Target, a nuclear transport factor 2 family protein from the Bacteroidota/Chlorobiota group: MANPQWVLDLLKSVDDNDSDKFVSFLTDDCEFKFGNADAVKGNANVKAAVEGFFGSIKGLKHSNIETIISGDVVVTPGLVTYTRHNGTTLSVNFCNLFRMKGDKIQNYNIYIDISQLYA

Starting antibody Fv, numbered sequentially along each chain: VH: QVQLKESGPGILQPSQTLSLTCSFSGFSFNFEFFVLSWIRQPSGKGLEWLAHIAGNDEKEYNPSLKSRLKISKDTSNNQVFLKITSVDTADTATYYCVQGQGSYWGQGTSVTVSS VL: DIVLTQSPGSLAVSLGQRATISCRASESVNEDIELDIHWYQQKPGQPPKLLIYRNSKRKSGIPDRFSGSGSRTDFTLTINPVEADDVATYYCQQDVFFIWTFGAGTKLEIK

The predicted pose of the binder on its target:
């Protein structure tokens, strides 16, 4: 089963560091939760958060994406490869869990272990 | 929406310590990968990067100025600070705080070091 | 330290023509790492504005007449066609090893 195009477009927007495109998938009052960090609330706050993250690394690339849909819940496991500013890489498994409101993401939850990214 | 506002002393004398504050809104340091940066620009001249601080308290300094720079943050008050010790006239510039990879800039604060 | 040398220091271009601004790095990092060059526009009395990031990616809201290209040590910002609103100083910037350095700037004027 092919991944929905909007899921691929969402992840590509992250790979491209395109924060405006990324937040266009989210509701205005969305919650964004990265691992165990405190949730970031609101579309504008999420944009600022991801732009900070984009500045902390040289790049990233999502691969091996799968999509599972159950009602208004969308789950996307995959692999993400980060490139650090020194050119070294880290590849880790991730899982996104989205709770949808209409066509947009209301809750964006990322399950990931990046403890080795800045070590 | 993201807003950045620099504040500083305006004028100070050689040998003093320059203390700068960046106050920000529209984002939070509770997302550990936020990056805030300080950049300065002498009047009519180019841009010089000074320091970064990330939400997880990782820091990086311009190597040519590192011994004189200290960056810090207060996440509960949404502020980032930069200190530059032992200033001289070469430190006269407009100082900017910048978020992300140059995505958001404050309007800058003018600092003059005069005898 | 990587030094970025911009050329020319200033240039005057007729409206509707092509402007080309060069940024050359003093060294490459190594064969497995490409320099990322970012381009900024700065008008008098304003902070810089990011135009192009990671060599060729256009920031959202930036007209497609701005484009970036290049690799290794030689990078180019192209403005085509030049419009009156493009009068500004342009800076290249690199971020290898999380250390930012800027070129000295190129002033674009309309002749």
């Amino acid at each position: 089963m092919a991944n929905p195009q909007w899921v691929l477009d969402l992840l590509k927007s992250v790979d491209d560091n395109d924060s405006d495109k990324f937040v266009s998938f989210l509701t205005d009052d969305c919650e964004f939760k990265f691992g165990n960090a405190d949730a970031v609330k609101g579309n504008a706050n999420v944009k600022a958060a991801v732009e900070g993250f984009f500045g902390s690394i040289k790049g990233l690339k999502h691969s091996n994406i799968e999509t599972i849909i159950s009602g208004d819940v969308v789950v996307t496991p995959g692999l993400v490869t980060y490139t650090r500013h020194n050119g070294t890489t880290l590849s880790v498994n991730f899982c996104n869990l989205f709770r949808m409101k209409g066509d947009k993401i209301q809750n964006y939850n990322i399950y990931i272990d990046i403890s080795q990214l800045y070590a | 929406q993201v807003q950045l506002k620099e504040s500083g002393p305006g004028i100070l004398q050689p040998s003093q310590t320059l203390s700068l504050t960046c106050s920000f809104s529209g984002f939070s340091f509770n997302f550990e990968f936020f990056v805030l940066s300080w950049i300065r620009q002498p009047s009519g001249k180019g841009l010089e990067w000074l320091a970064h601080i990330a939400g997880n308290d990782e820091k990086e300094y311009n190597p040519s100025l590192k011994s004189r720079l200290k960056i810090s943050k207060d996440t509960s008050n949404n502020q980032v600070f930069l200190k530059i010790t032992s200033v001289d006239t070469a430190d006269t510039a407009t100082y900017y705080c910048v978020q992300g990879q140059g995505s958001y800039w404050g309007q800058g604060t003018s600092v003059t070091v005069s005898s | 330290d990587i030094v970025l040398t911009q050329s020319p220091g200033s240039l005057a271009v007729s409206l509707g023509q092509r402007a080309t601004i060069s940024c050359r790095a003093s060294e490459s990092v190594n064969e497995d790492i490409e320099l990322d060059i970012h381009w900024y526009q700065q008008k008098p009395g304003q902070p810089p504005k990011l135009l192009i990031y990671r060599n060729s990616k256009r920031k959202s809201g930036i007209p497609d007449r701005f484009s970036g290209s290049g690799s290794r040590t030689d990078f180019t910002l192209t403005i085509n066609p030049v419009e009156a609103d493009d009068v500004a100083t342009y800076y290249c910037q690199q971020d290898v090893f999380f250390i930012w350095t800027f070129g000295a700037g190129t002033k674009l004027e309309i002749k």

The site centered on the target's helical stretch from Asn45 to Ser56, with Glu51 along it and Lys58 just beyond. It also took in the aromatics Phe34, Phe53 and Tyr118, a polar patch from Asp15 to Asp20, and His85 to Gly87. Every structure and binding outcome here was computed, with no affinity measurement behind it.

Heavy-chain S103T, in CDR-H3, was predicted to bind more tightly. Threonine kept serine's hydrogen bond to target Glu51 and also packed against it, probably thanks to the extra methyl. Although heavy-chain Tyr104 lost its own bond to Glu51, this mutant became the incumbent.

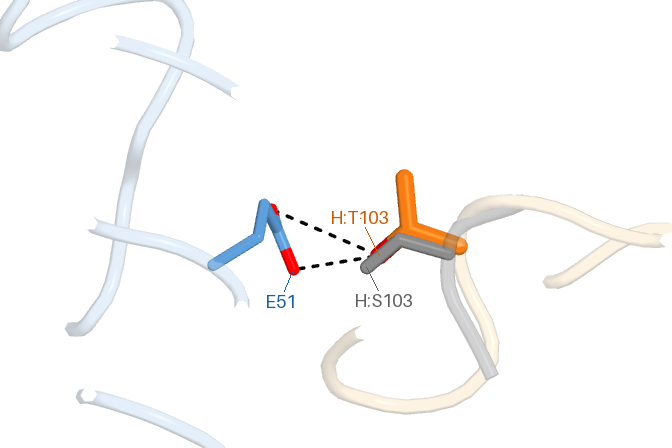
Heavy-chain S103T beside target Glu51, with the old side chain gray, the new one orange and target residues blue. Dashes in these pictures mark polar contacts in a single prediction; the description keeps to bonds found in a majority of the models.

With light-chain D36E/K57M/F98G, predicted affinity decreased sharply. Glu36 still paired with target Lys58, but Met57 could not keep lysine's salt bridge to target Asp16, and glycine gave up nearly all the packing on target His85. The edits came together, so the blame could not be divided.

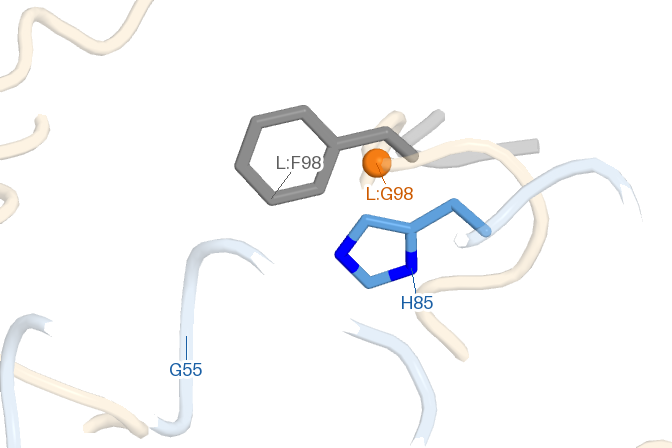
Light-chain F98G with target Gly55 and His85.

Heavy-chain F27L/T103I/Y104F with light-chain Y53K had a strongly negative predicted effect. No reliable pose emerged, leaving only the old contacts to reason from. Isoleucine lacked the hydroxyl that had bonded to target Glu51, and light-chain Tyr53 had held the target's Asp16 backbone and Asn17.

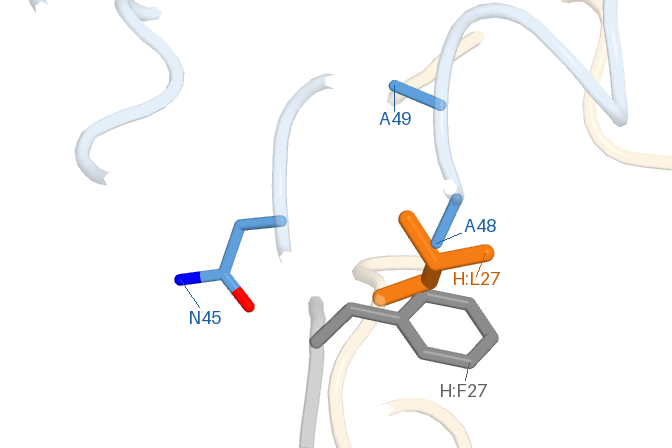
Heavy-chain F27L laid onto the incumbent's pose, with target Asn45, Ala48 and Ala49.

Heavy-chain F27Y/Q101R with light-chain F98D was predicted to bind far more weakly. Arg101 abandoned glutamine's contacts with target Asn17, Glu51 and Phe54 for a hydrogen bond to His85, and heavy-chain Thr103 lost its bond to Glu51. Tyr27 kept target Ala48 but not Asn45, while Asp98 still lay against His85.

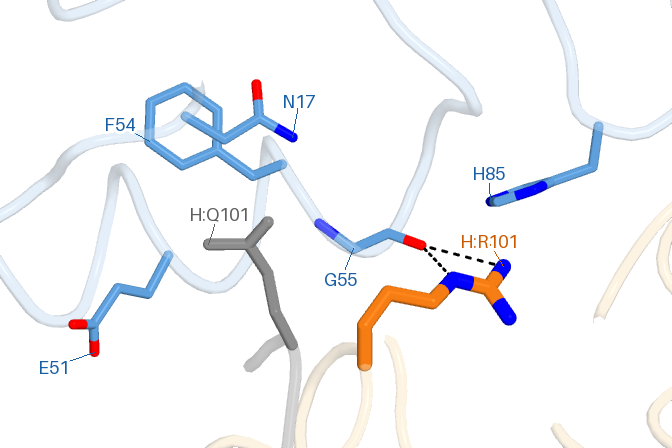
Heavy-chain Q101R with target Asn17, Glu51, Phe54, Gly55 and His85.

Predicted affinity increased with heavy-chain F27L/F33Y/Q101K and light-chain K57F, and all were carried forward. Leu27, in CDR-H1, left target Asn45 and settled against the nonpolar Val40, Ala48 and Ala49. Tyr33 retained the packing on target Phe34, Phe53, Ile114 and Tyr118. Lys101 lay along target Phe54 and Gly55 and bonded to the backbone of Ile57 and Lys58, a natural job for an amine on a flexible stalk. Phe57 stayed against target Asp16 without the salt bridge, which was apparently dispensable here.

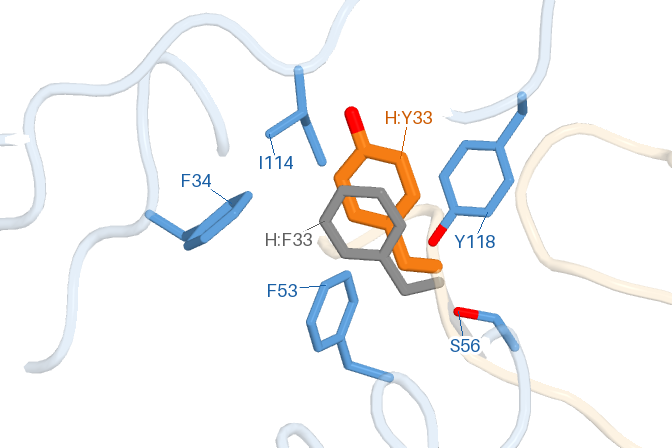
Heavy-chain F33Y with target Phe34, Phe53, Ser56, Ile114 and Tyr118.

For heavy-chain V35K with light-chain K59R/F98L, the predicted effect was large and negative. Lys35 exchanged valine's packing on target Gly55 and Ser56 for a bond to the Gly55 backbone. Arg59 kept the charge yet lost the salt bridge to target Glu51, suggesting that geometry mattered too. Leu98 still reached target His85.

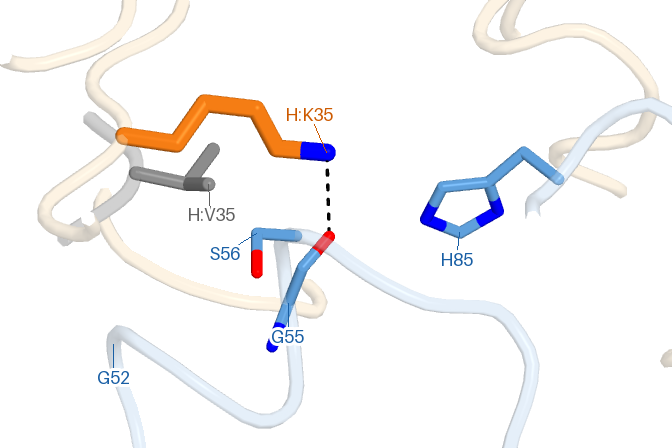
Heavy-chain V35K with target Gly52, Gly55, Ser56 and His85.

Heavy-chain Y33D/V35E/G100A with light-chain Y53F was also predicted to bind much more weakly, and could not be placed with confidence. Carboxylates replaced side chains that had packed on the target's aromatic cluster and helix, where burying charge was probably costly. Ala100 added bulk near the helix, and Phe53 lacked the hydroxyl that had presumably bonded to the target's Asp16 backbone.

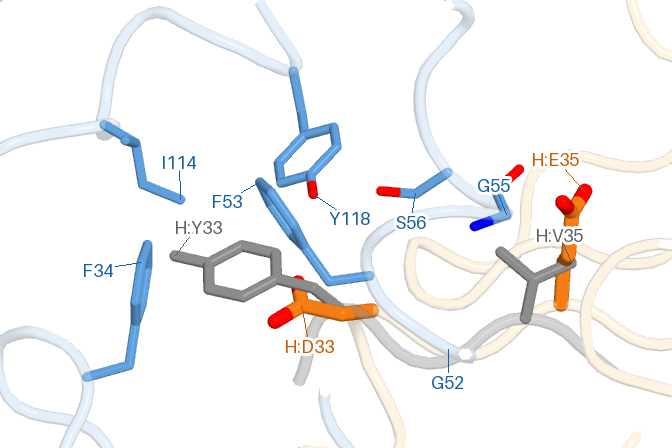
Heavy-chain Y33D/V35E with target Phe34, Gly52, Phe53, Gly55, Ser56, Ile114 and Tyr118.

Light-chain D36E alone decreased predicted affinity. The salt bridge to target Lys58 survived, but the backbone hydrogen bond between light-chain Phe97 and target His85 disappeared. The longer acid may have nudged neighboring CDR-L3 out of place.

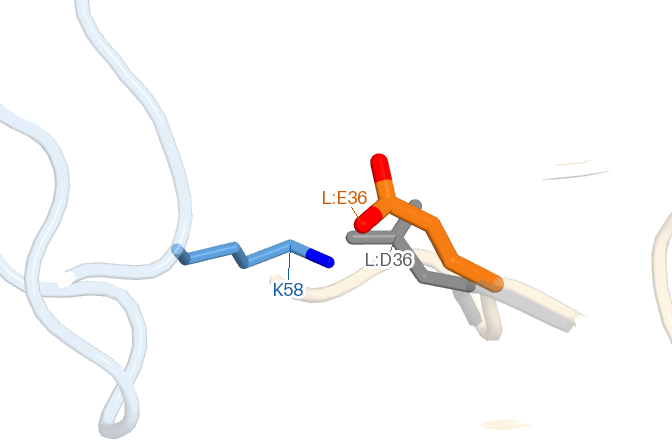
Light-chain D36E with target Lys58.

Predicted affinity decreased steeply for heavy-chain G26M with light-chain D36N/F98G, and the pose was uncertain. The edits removed the charge facing target Lys58 and the ring on His85, and added a side chain where glycine's backbone had bonded to target Asn45.

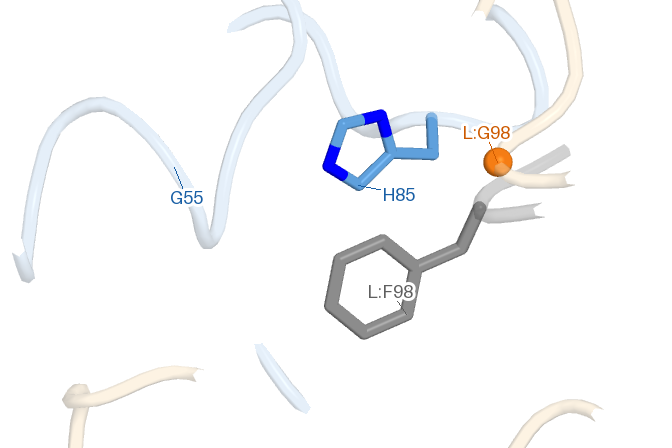
Light-chain F98G with target Gly55 and His85.

Heavy-chain N30H/K101L with light-chain R54Y had a strongly negative predicted effect, again without a dependable pose. Each replaced residue had made hydrogen bonds to the target: Asn30 to Asp38, Lys101 to the Ile57 and Lys58 backbone, and Arg54 to the Asp15 backbone. Leucine's side chain, at least, could offer no substitute.

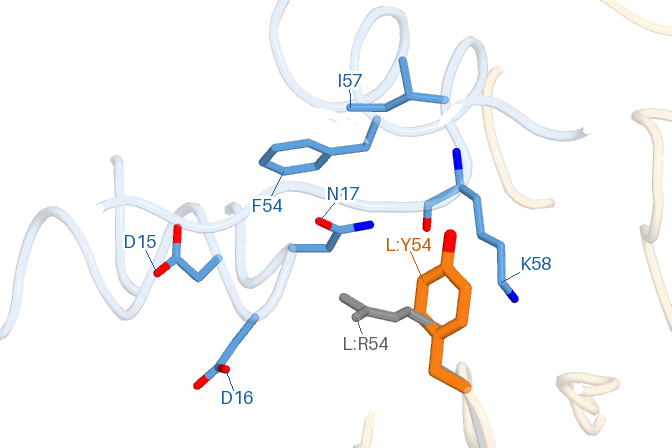
Light-chain R54Y laid onto the incumbent's pose, with target Asp15, Asp16, Asn17, Phe54, Ile57 and Lys58.

Heavy-chain F29L/F31W/F34Y, all in CDR-H1, was predicted to bind more tightly and became the incumbent. Trp31 kept target Phe34 and Ala49, left Phe53, and spread onto Phe32, Ala37 and Val40. It also bonded to the Ala49 backbone, presumably through the indole NH, and heavy-chain Tyr33 gained a backbone bond to target Phe53. Position 29 had no lasting contact before or after, and position 34 only grazed the helix, so tryptophan was the likeliest contributor, though it was not tested alone.

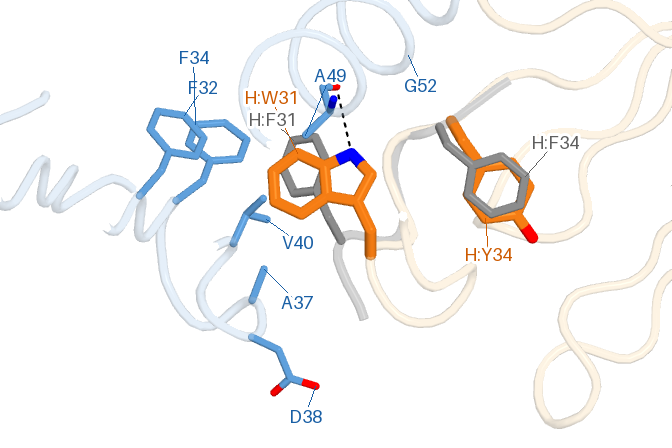
Heavy-chain F31W/F34Y with target Phe32, Phe34, Ala37, Asp38, Val40, Ala49 and Gly52.

Light-chain F97L left predicted affinity essentially unchanged and was not kept. Leucine packed on target Asn86 as phenylalanine had, so a ring seemed unnecessary there.

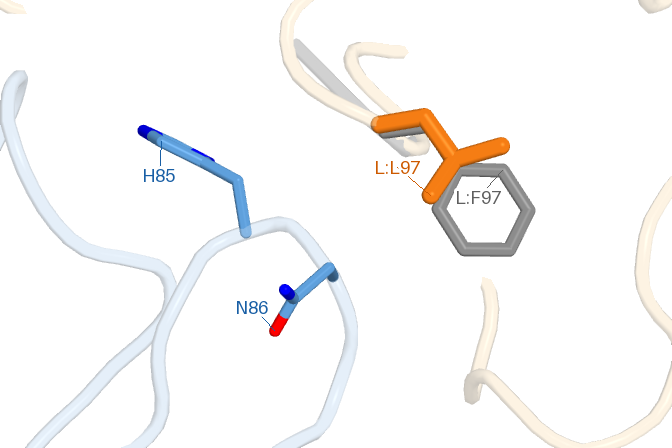
Light-chain F97L with target His85 and Asn86.

Heavy-chain Y33F/Y34H/Y104D with light-chain Y53N was predicted to bind far more weakly. Phe33 lost target Tyr118 and the backbone bond to Phe53, while His34 only brushed the helix. Asp104 gave up the packing on target Ala48 and Glu51, perhaps repelled by the latter. The shorter Asn53 scarcely reached target Asn17 and lost tyrosine's backbone bonds.

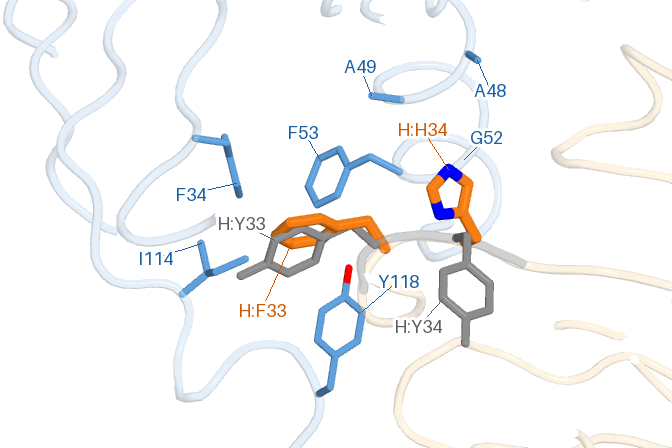
Heavy-chain Y33F/Y34H with target Phe34, Ala48, Ala49, Gly52, Phe53, Ile114 and Tyr118.

Predicted affinity decreased with heavy-chain Y33F/T103N and light-chain V96E/F98L. Here Phe33 kept tyrosine's contacts and added target Ala37, which heavy-chain Trp31 lost, and Leu98 stayed on target His85. Asn103 packed on target Glu51 without hydrogen bonding to it. That loss may have mattered, but Glu96 gained a salt bridge to target Lys58, so the contacts did not clearly explain the result.

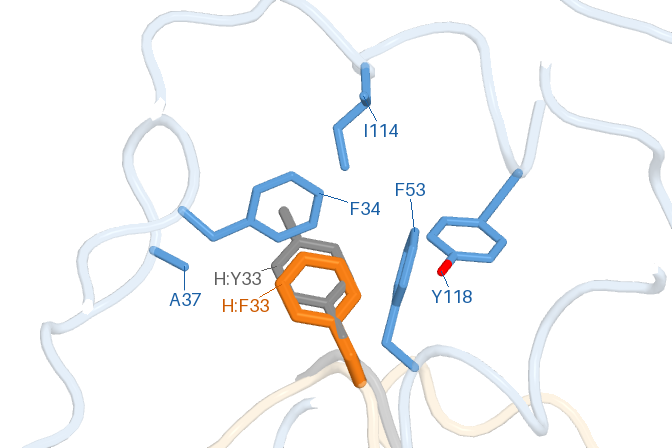
Heavy-chain Y33F with target Phe34, Ala37, Phe53, Ile114 and Tyr118.

The best design carried heavy-chain F27L/F29L/F31W/F33Y/F34Y/Q101K/S103T and light-chain K57F. It had a confidently modelled interface and was predicted to bind far more tightly than the start: VH: QVQLKESGPGILQPSQTLSLTCSFSGLSLNWEYYVLSWIRQPSGKGLEWLAHIAGNDEKEYNPSLKSRLKISKDTSNNQVFLKITSVDTADTATYYCVQGKGTYWGQGTSVTVSS VL: DIVLTQSPGSLAVSLGQRATISCRASESVNEDIELDIHWYQQKPGQPPKLLIYRNSFRKSGIPDRFSGSGSRTDFTLTINPVEADDVATYYCQQDVFFIWTFGAGTKLEIK

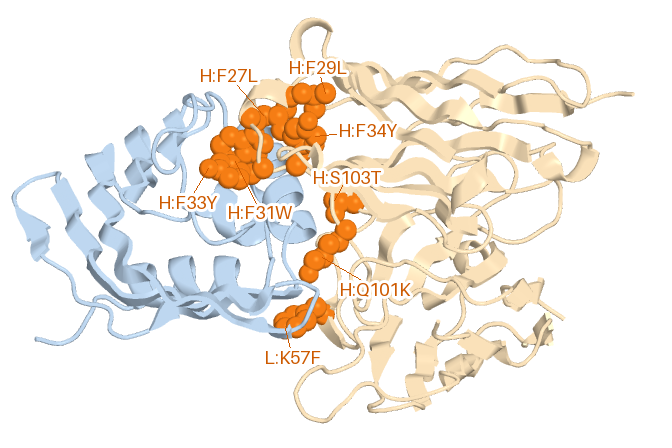
The final complex, target pale blue and binder pale orange, with side chains that differ from the start as orange spheres.

On the heavy chain, the predictions favored hydrophobic CDR-H1 side chains against the target's nonpolar face: leucine at 27, tryptophan at 31, an aromatic at 33 and valine at 35. In CDR-H3 they favored Lys101 reaching the target backbone, with Thr103 and Tyr104 on target Glu51. On the light chain they favored Asp36 opposite target Lys58, Lys59 opposite Glu51, Tyr53 and Arg54 along the Asp15 to Asn17 backbone, and Phe98 on His85, while position 97 tolerated leucine.

They disfavored lengthening light-chain Asp36. More tentatively, since these edits came only in groups, they disfavored charge at heavy-chain 33, 35 or 104, losing the hydroxyl at heavy-chain 103, and replacing light-chain Tyr53 or Phe98.